# An antibody Fv against a CHRD domain-containing protein

The surface covered by this antibody Fv had three parts: a proline-rich loop, neighbouring strand residues, and a helix bearing acidic and polar side chains around a methionine. It belonged to a CHRD domain-containing protein from Rhodobacterales.

Target sequence: MPRLTRASATLLAFAATGLLSPAWAEQMMFHADLTGAAQVPPVDTAATGAADVTVDSDAMTVSWTVTYEGLSGDPVAAHFHGPASPEETAPPVIDISANLAQGSAEITPEQMQMIQDGQTYINIHTEANPDGEIRGQVMAAAQ

Starting Fv: VH: QVQLQESGPGLVKPSQTLSLTCSFSGFSFSPNVNAVGWIRQPSGKGLEWLAYIDYFDYIRYNPSLKSRLTISKDTSKNQVSLKITSVTAADTAVYFCARIDGTSLAYWGQGTLVTVSS VL: DIQMTQSTSSLSASVGDRVTITCRASQRISKSLAWYQQKPGKAVKLLIYYTNRLQSGVPSRFSGSGSGTDYTLTISSLQQEDFATYFCQQSRNERFTFGQGTKLEIK

A model of the two together, with the target as the first chain:
Amino acid sequence: MPRLTRASATLLAFAATGLLSPAWAEQMMFHADLTGAAQVPPVDTAATGAADVTVDSDAMTVSWTVTYEGLSGDPVAAHFHGPASPEETAPPVIDISANLAQGSAEITPEQMQMIQDGQTYINIHTEANPDGEIRGQVMAAAQ
Amino acid sequence: QVQLQESGPGLVKPSQTLSLTCSFSGFSFSPNVNAVGWIRQPSGKGLEWLAYIDYFDYIRYNPSLKSRLTISKDTSKNQVSLKITSVTAADTAVYFCARIDGTSLAYWGQGTLVTVSS
Amino acid sequence: DIQMTQSTSSLSASVGDRVTITCRASQRISKSLAWYQQKPGKAVKLLIYYTNRLQSGVPSRFSGSGSGTDYTLTISSLQQEDFATYFCQQSRNERFTFGQGTKLEIK
């Protein structure tokens, strides 16, 4: 039992009475480390950030918390972008600007799959860096 | 019912600017997925993506044509426009606009033929 | 840019046949692939997006599969209305590129 995700236990309910603890509401957890070095092309900034992201496959939602410090100015926009590898850019797909520090949004099956496949990144835009100051790939959280 | 319709000049002389308008209904720009783009198909040839614009005024152009293209939107009219400067016979094609949902062109217009001829 | 190759430009088939159309990318596209149907005089129709997701209103006889560079569209039991040109499209790195098309003709 070294690894317990909230997944689902799994188990086979085989004539047994209701002892299965179903994970019908599956939540998956992700993390992003946001840096200027992760931008494409890289941005020279001392700013950093971090995001915790949860996907709820039953509700079809994504939720997030984002922290950051050292930005060149207040954020003017923030988004999930995808689909992209760490070496690519992509259009915004989920606007988080109004609730950057903490929020949730409904997502499509395609957007959920992008997140689950590690194909999205969070990008924080500032006036000095309108294409983004810090960026981080959204990856399954370590366990 | 999502609908898109292209309008354009039909015939344009070489070296002039081609102007196209996409009028759409059944949706508006939204921050999550919606973009509108332009694609063309020369007679007997494949499809070539030209440009798109989204809710955020985020614009991308096909790099091989970028110097000649300008895309814009008028959200109050549900319209997207494309201009192509310095046209030649190679720009003769059927021009489509389409709504882009994430990674795909979910709804297309019927296309409008533009012929570049003296 | 990523080149999309459909190795077959034309296929002949009969109503009721299972048909498979292939598409190959010049580099990995991480399932970011769509399939379209084009008929003369009709608007282009999205069939499949993100490799295997069926667009609303598309009959379930259409399906998609693939990964990496190799992708397929399958029509499980060909109908009269399915005779058309089919093309694939990728969307990596904010650019769209299309295969050259496969024309499906009645045998």
């Amino acid at each position: 039992m070294p690894r317990l995700t909230r997944a689902s236990a799994t188990l086979l309910a085989f004539a047994a009475t209701g002892l299965l603890s179903p994970a019908w509401a599956e939540q998956m957890m992700f993390h992003a480390d946001l840096t200027g070095a992760a931008q494409v092309p890289p941005v020279d900034t001392a700013a950093t950030g971090a995001a915790d992201v949860t996907v709820d496959s039953d509700a079809m939602t994504v939720s997030w918390t984002v922290t950051y410090e050292g930005l060149s100015g207040d954020p003017v926009a923030a988004h999930f972008h995808g689909p992209a590898s760490p070496e690519e850019t992509a259009p915004p797909v989920i606007d988080i600007s109004a609730n950057l520090a903490q929020g949730s949004a409904e997502i499509t099956p395609e957007q959920m799959q992008m997140i689950q496949d590690g194909q999205t990144y969070i990008n924080i835009h500032t006036e000095a860096n309108p294409d983004g100051e810090i960026r981080g790939q959204v990856m399954a959280a370590a366990q | 019912q999502v609908q898109l319709q292209e309008s354009g000049p039909g015939l344009v002389k070489p070296s002039q600017t081609l102007s196209l308008t996409c009028s759409f209904s059944g949706f508006s720009f939204s921050p999550n997925v919606n973009a509108v783009g332009w694609i063309r198909q020369p007679s007997g040839k494949g499809l070539e993506w030209l440009a798109y614009i989204d809710y955020f005024d985020y614009i991308r152009y096909n790099p091989s044509l970028k110097s000649r293209l300008t895309i814009s939107k008028d959200t109050s009219k549900n319209q997207v426009s494309l201009k192509i400067t310095s046209v030649t016979a190679a720009d003769t094609a059927v021009y489509f606009c389409a709504r882009i949902d994430g990674t795909s062109l979910a709804y297309w217009g019927q296309g409008t033929l533009v012929t570049v001829s003296s | 840019d990523i080149q999309m190759t459909q190795s077959t430009s034309s296929l002949s088939a009969s109503v009721g046949d299972r048909v498979t159309i292939t598409c190959r990318a010049s580099q990995r596209i991480s399932k970011s692939l769509a399939w379209y149907q084009q008929k003369p005089g009709k608007a282009v129709k999205l069939l499949i997006y993100y490799t295997n997701r069926l667009q609303s209103g598309v009959p379930s006889r259409f399906s998609g599969s693939g990964s990496g560079t190799d992708y397929t569209l399958t029509i499980s039991s060909l109908q009269q209305e399915d005779f058309a040109t089919y093309f694939c499209q990728q969307s990596r790195n904010e650019r769209f590129t299309f295969g050259q098309g496969t024309k499906l003709e009645i045998k």

All structures were generated by modelling, and all effects on binding were predicted from them rather than measured. H: and L: mark the binder's heavy and light chains, and unprefixed residues belong to the target. Numbering is sequential along each chain. Each variant was made from the best design so far, called the parent sequence, and compared with it.

## The proline-rich loop and the helix

The first variant combined H:F56→T/L:R92→T/L:N93→Y/L:E94→S, and its predicted effect on binding was strongly negative. In the parent sequence, H:F56 rested against H79, P92 and D95. The other three residues, all in CDR-L3, lined the loop at P83 and from E88 to P91, with a salt bridge between L:R92 and E88. The variant could not be placed reliably on the target, and no single change could be blamed.

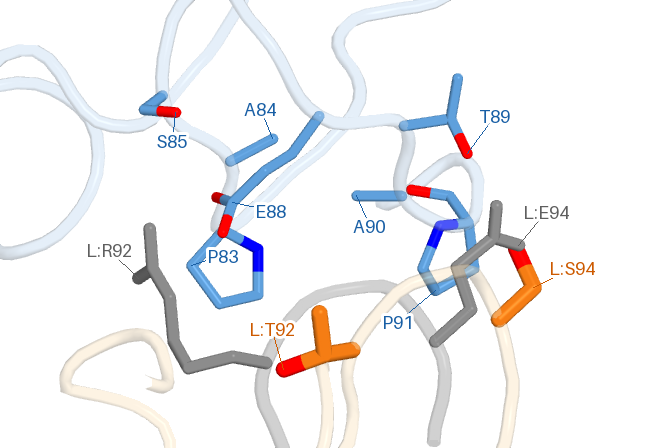
L:E94→S and L:R92→T are shown beside P83 and E88 to P91, with old side chains gray, new ones orange and target residues blue. These views use one predicted model apiece and draw its polar contacts as dashes; the description keeps to bonds found in a majority of the models.

The L:Y50→H variant was one to drop, being predicted to bind far worse. This CDR-L2 tyrosine had lain along the helix against E110, Q113 and M114 while hydrogen-bonding to D117. Histidine gave no dependable binding geometry. Its shorter, more polar side chain probably could not both cover the helix and reach the aspartate.

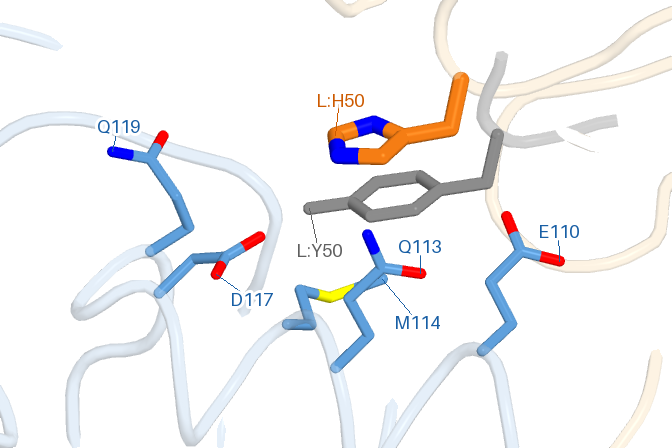
L:Y50→H is shown with E110, Q113, M114 and D117.

For H:Y52→N/H:F56→V/H:G102→A/L:R92→S, the computed verdict was much weaker binding. H:Y52 and H:G102 had only grazed P91 and E110, respectively, whereas H:F56 and L:R92 had been well engaged. No convincing complex emerged. Aromatic rings stack well on prolines, so removing two from CDR-H2 was a plausible cause, though not an isolated one.

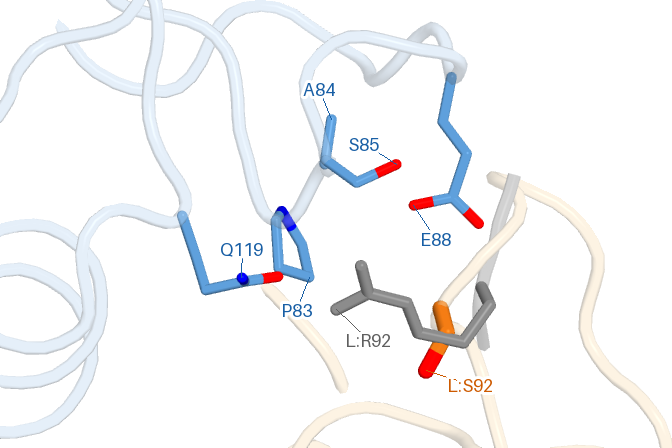
L:R92→S is shown near P83, E88 and Q119, with the variant laid onto the earlier design's pose.

The modelled grip of H:N32→S/H:V36→I/L:R92→S/L:N93→G was about as tight as before. Serine gave up the arginine's salt bridge to E88 and hydrogen bond to Q119, and glycine lost the asparagine's bond to the T89 backbone. H:S32 remained marginal and H:I36 made no steady contact. New packing of H:Y52 on P91 and L:Y50 on D117 may have compensated, or the lost bonds may have been worth little. The parent sequence was retained.

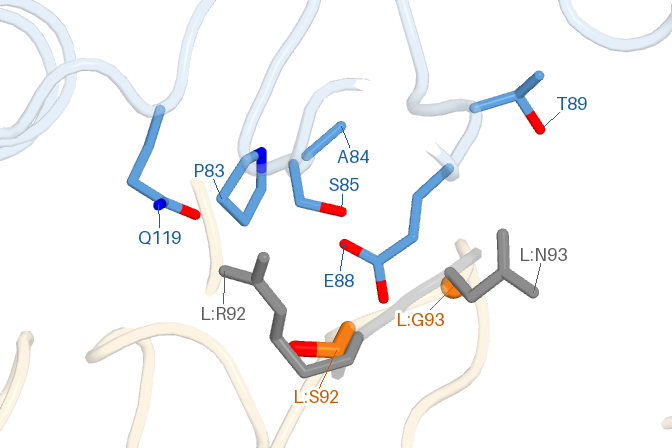
L:R92→S and L:N93→G are shown with P83, E88, T89 and Q119.

## The strand and the adjoining helix

Relative to the parent sequence, H:V33→Y/H:F56→N/H:Y58→L/L:N93→H sharply reduced predicted binding. H:F56 and H:Y58 had together covered P91 and P92, H:V33 had brushed V93 and Q111, and L:N93 had leaned on E88. The new contacts could not be established. Loss of the CDR-H2 rings was again a reasonable suspect, although a bulky H:Y33 might also have crowded the strand.

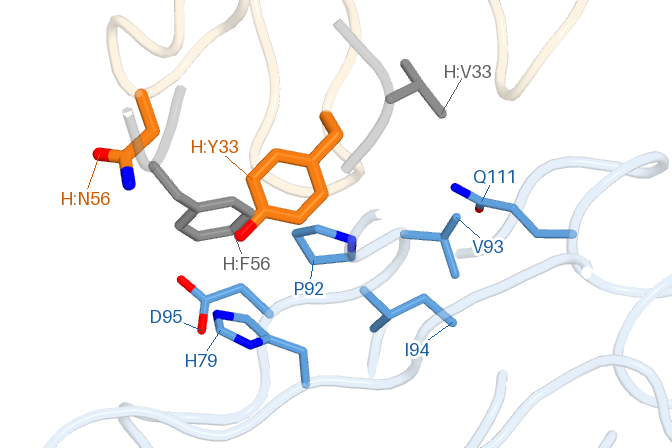
H:V33→Y and H:F56→N are shown with H79, P92, V93, D95 and Q111.

The computed effect of H:D101→I/H:G102→E/L:R53→Y/L:R92→E was heavily negative. Both CDR-H3 residues had sat at the edge of E110, while L:R53 had touched P109 and hydrogen-bonded to Q113. The new glutamates would have stood near E110 and E88, suggesting repulsion between like charges. Without a trustworthy model of the complex, that remained an inference.

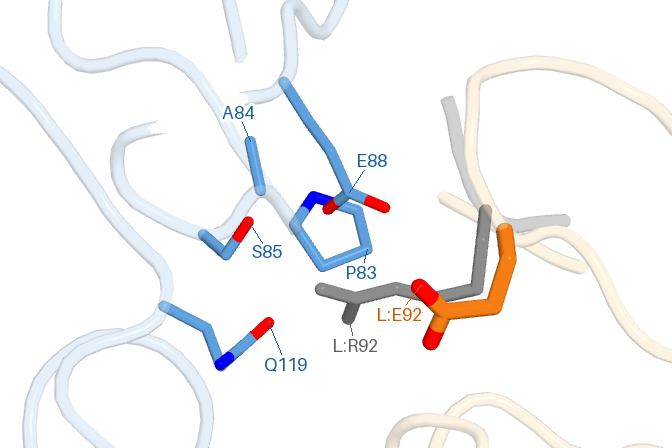
L:R92→E is shown with P83, E88 and Q119.

## CDR-L3 along the loop

The H:I59→K/H:I100→L/L:R92→S/L:N93→G variant brought neither gain nor loss in predicted binding. Neither heavy-chain position touched the target steadily, before or after. The E88 salt bridge disappeared, but L:G93 formed a backbone-to-backbone hydrogen bond with P83, and H:Y52 settled against P91. Packing was lost between H:P31 and D95, L:Y50 and M114, and L:E94 and A90. These exchanges apparently balanced, and the changes were not kept.

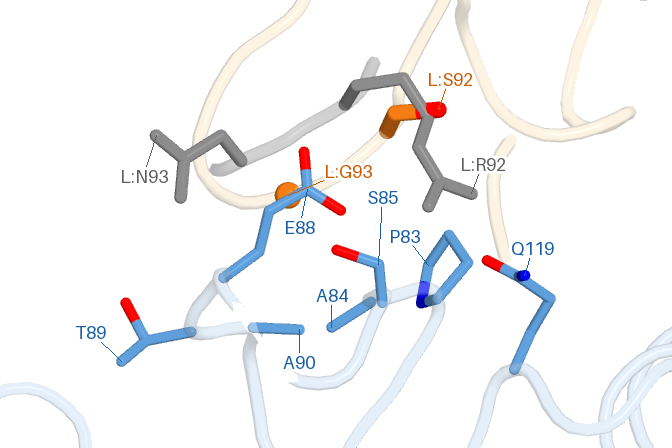
L:R92→S and L:N93→G are shown beside P83, E88, T89 and A90.

For L:R92→S alone, the prediction was no real difference. Serine barely reached E88 and lost the arginine's contacts with P83 and Q119, while L:S32 took up packing on P83. The salt bridge therefore appeared dispensable, perhaps because pairing surface charges scarcely repays the cost of stripping water from them. Arginine stayed in the parent sequence.

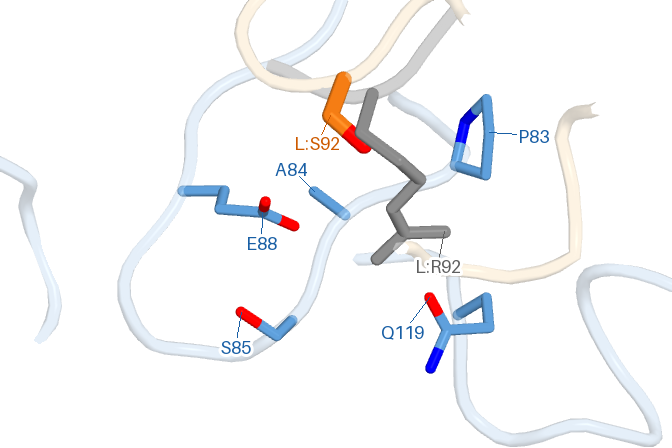
L:R92→S is shown with P83, E88 and Q119.

The L:E94→Q variant's predicted grip was far looser than before. The glutamate had hydrogen-bonded to T89 and fitted against T89, A90 and P91. Glutamine has nearly the same shape, yet yielded no reliable placement. This pointed to a need for the carboxylate's charge or its two accepting oxygens, although the contacts did not explain so large a loss.

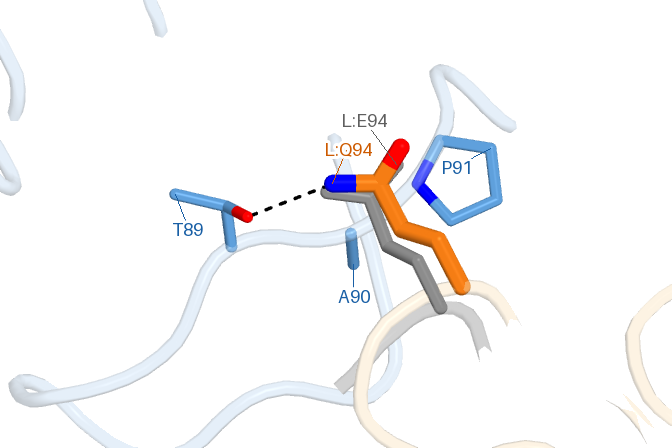
L:E94→Q is shown with T89, A90 and P91.

## The light chain beside the helix and P83

What L:R53→N did to predicted binding was improve it greatly. In CDR-L2, asparagine kept the hydrogen bond to Q113 and gave up the packing on P109, while L:K31 in CDR-L1 gained a salt bridge to D117. A short, neutral amide may have let the light chain sit better against the helix, with less flexibility to lose on binding. This variant became the parent sequence.

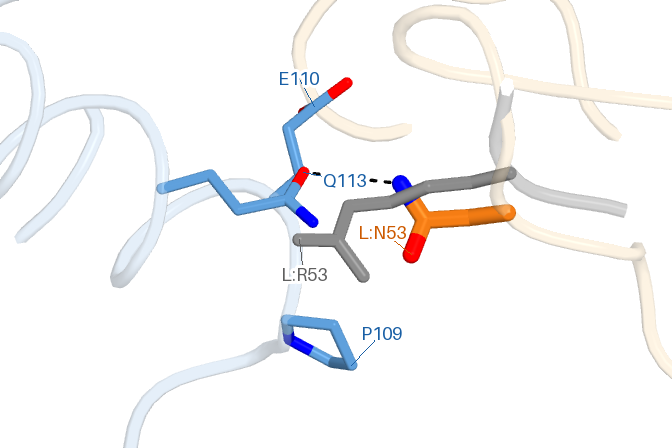
L:R53→N is shown with P109, E110 and Q113.

The modelled effect of L:S91→G on binding was neutral. Both residues at this CDR-L3 position only skimmed P83. Elsewhere, L:S30 gained contact with Q119 and L:Y50 made a hydrogen bond to D117, while L:R92 lost its packing on P83. The serine side chain seemed to contribute little, and the change was not carried forward.

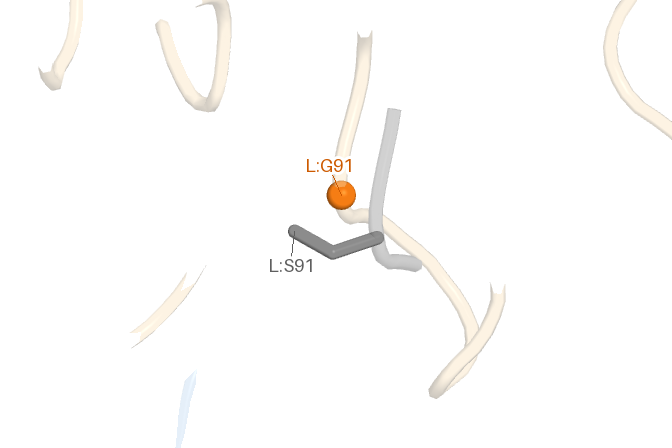
L:S91→G is shown with no target residue near enough to be drawn.

## Around P92 and across the interface

The H:N32→S/H:D54→L/H:G102→S/L:N93→G variant was a keeper, predicted to bind better. Leucine in CDR-H2 packed against P92, which aspartate had hardly touched, and H:V33 came to rest on P92, V93 and D95. H:S102 lightly touched V93 and the helix.

There were losses too. H:S32 lacked the asparagine's hydrogen bonds to D95 and Q111, L:G93 no longer packed against E88, H:F56 left D95, and L:E94 lost a bond to the A90 backbone. Trading a charge for a nonpolar side chain beside proline was an attractive explanation for the gain, but no variant isolated it. All four changes entered the parent sequence.

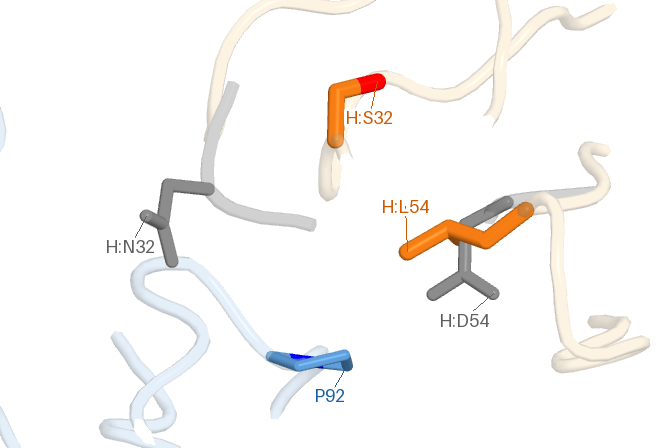
H:N32→S and H:D54→L are shown with P92, with the old binder laid onto the new pose.

For H:R60→K/H:S102→I/L:N53→K/L:S91→G, the computed call was far worse. Isoleucine pressed against V93, E110 and Q111, and new hydrogen bonds reached Q119 and P83, while H:K60 and L:G91 made little or no contact. However, L:K53 exchanged the Q113 hydrogen bond for packing on P109, the L:K31 salt bridge vanished, and H:V33 left D95. Restoring a long, positive side chain may have undone the benefit of L:N53, though crowding by H:I102 was also possible.

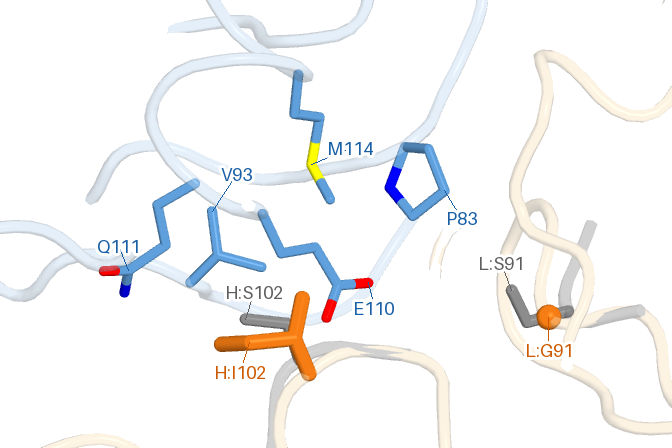
H:S102→I and L:S91→G are shown with P83, V93, E110, Q111 and M114.

The expected grip of H:F56→Y/L:S30→N/L:R92→T/L:E94→G was looser than that of the parent sequence. H:Y56 hydrogen-bonded to D95 but no longer covered H79 and P92, and H:V33 lost its contact with D95. L:G94 surrendered the glutamate's hold on T89 to P91, and L:T92 lost the E88 salt bridge. New hydrogen bonds from L:N30 to Q119, H:R60 to T89 and L:G93 to P83 apparently did not compensate. The earlier single changes made removal of L:E94 a likelier cause than removal of L:R92.

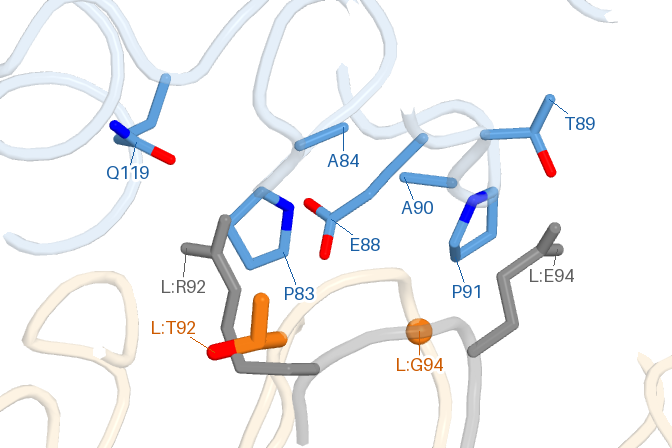
L:R92→T and L:E94→G are shown with P83, E88 to P91, and Q119.

## The interface as a whole

The best design carried L:R53→N together with H:N32→S/H:D54→L/H:G102→S/L:N93→G. It was predicted to bind far better than the starting Fv, and its interface was modelled with moderate confidence.

Final Fv: VH: QVQLQESGPGLVKPSQTLSLTCSFSGFSFSPSVNAVGWIRQPSGKGLEWLAYILYFDYIRYNPSLKSRLTISKDTSKNQVSLKITSVTAADTAVYFCARIDSTSLAYWGQGTLVTVSS VL: DIQMTQSTSSLSASVGDRVTITCRASQRISKSLAWYQQKPGKAVKLLIYYTNNLQSGVPSRFSGSGSGTDYTLTISSLQQEDFATYFCQQSRGERFTFGQGTKLEIK

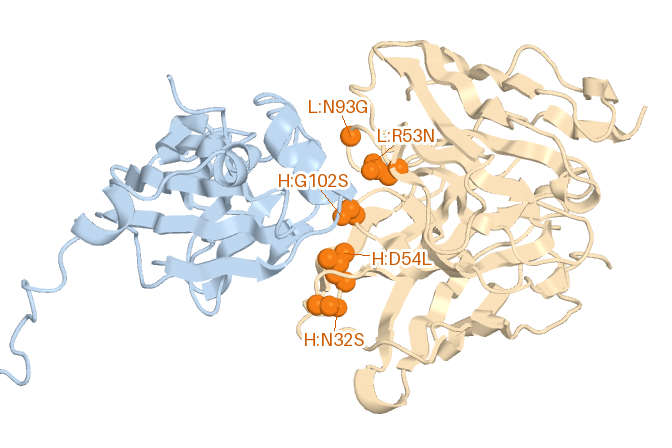
The whole final complex is shown with the target pale blue, the binder pale orange and side chains that differ from the start as orange spheres.

On the helix, the predictions favored the tyrosine L:Y50, spanning E110 to D117, and the short, neutral L:N53 at Q113. L:K31 paired with D117, while H:T103 and L:Y49 met E110. On the loop, they favored the glutamate L:E94 against T89 to P91, whereas L:R92 tolerated serine and L:N93 could give way to glycine. Around P91, P92 and the strand, they favored an aromatic and aliphatic cover of H:V33, H:L54, H:F56 and H:Y58, though that evidence came only from combined changes.

The clearest changes to avoid were L:Y50→H and L:E94→Q. Less directly, the predictions disfavored stripping the CDR-H2 rings, putting acids opposite E88 and E110, and replacing L:N53 with a long, positive side chain. Extra hydrogen bonds elsewhere did not rescue variants that gave up the favored contacts.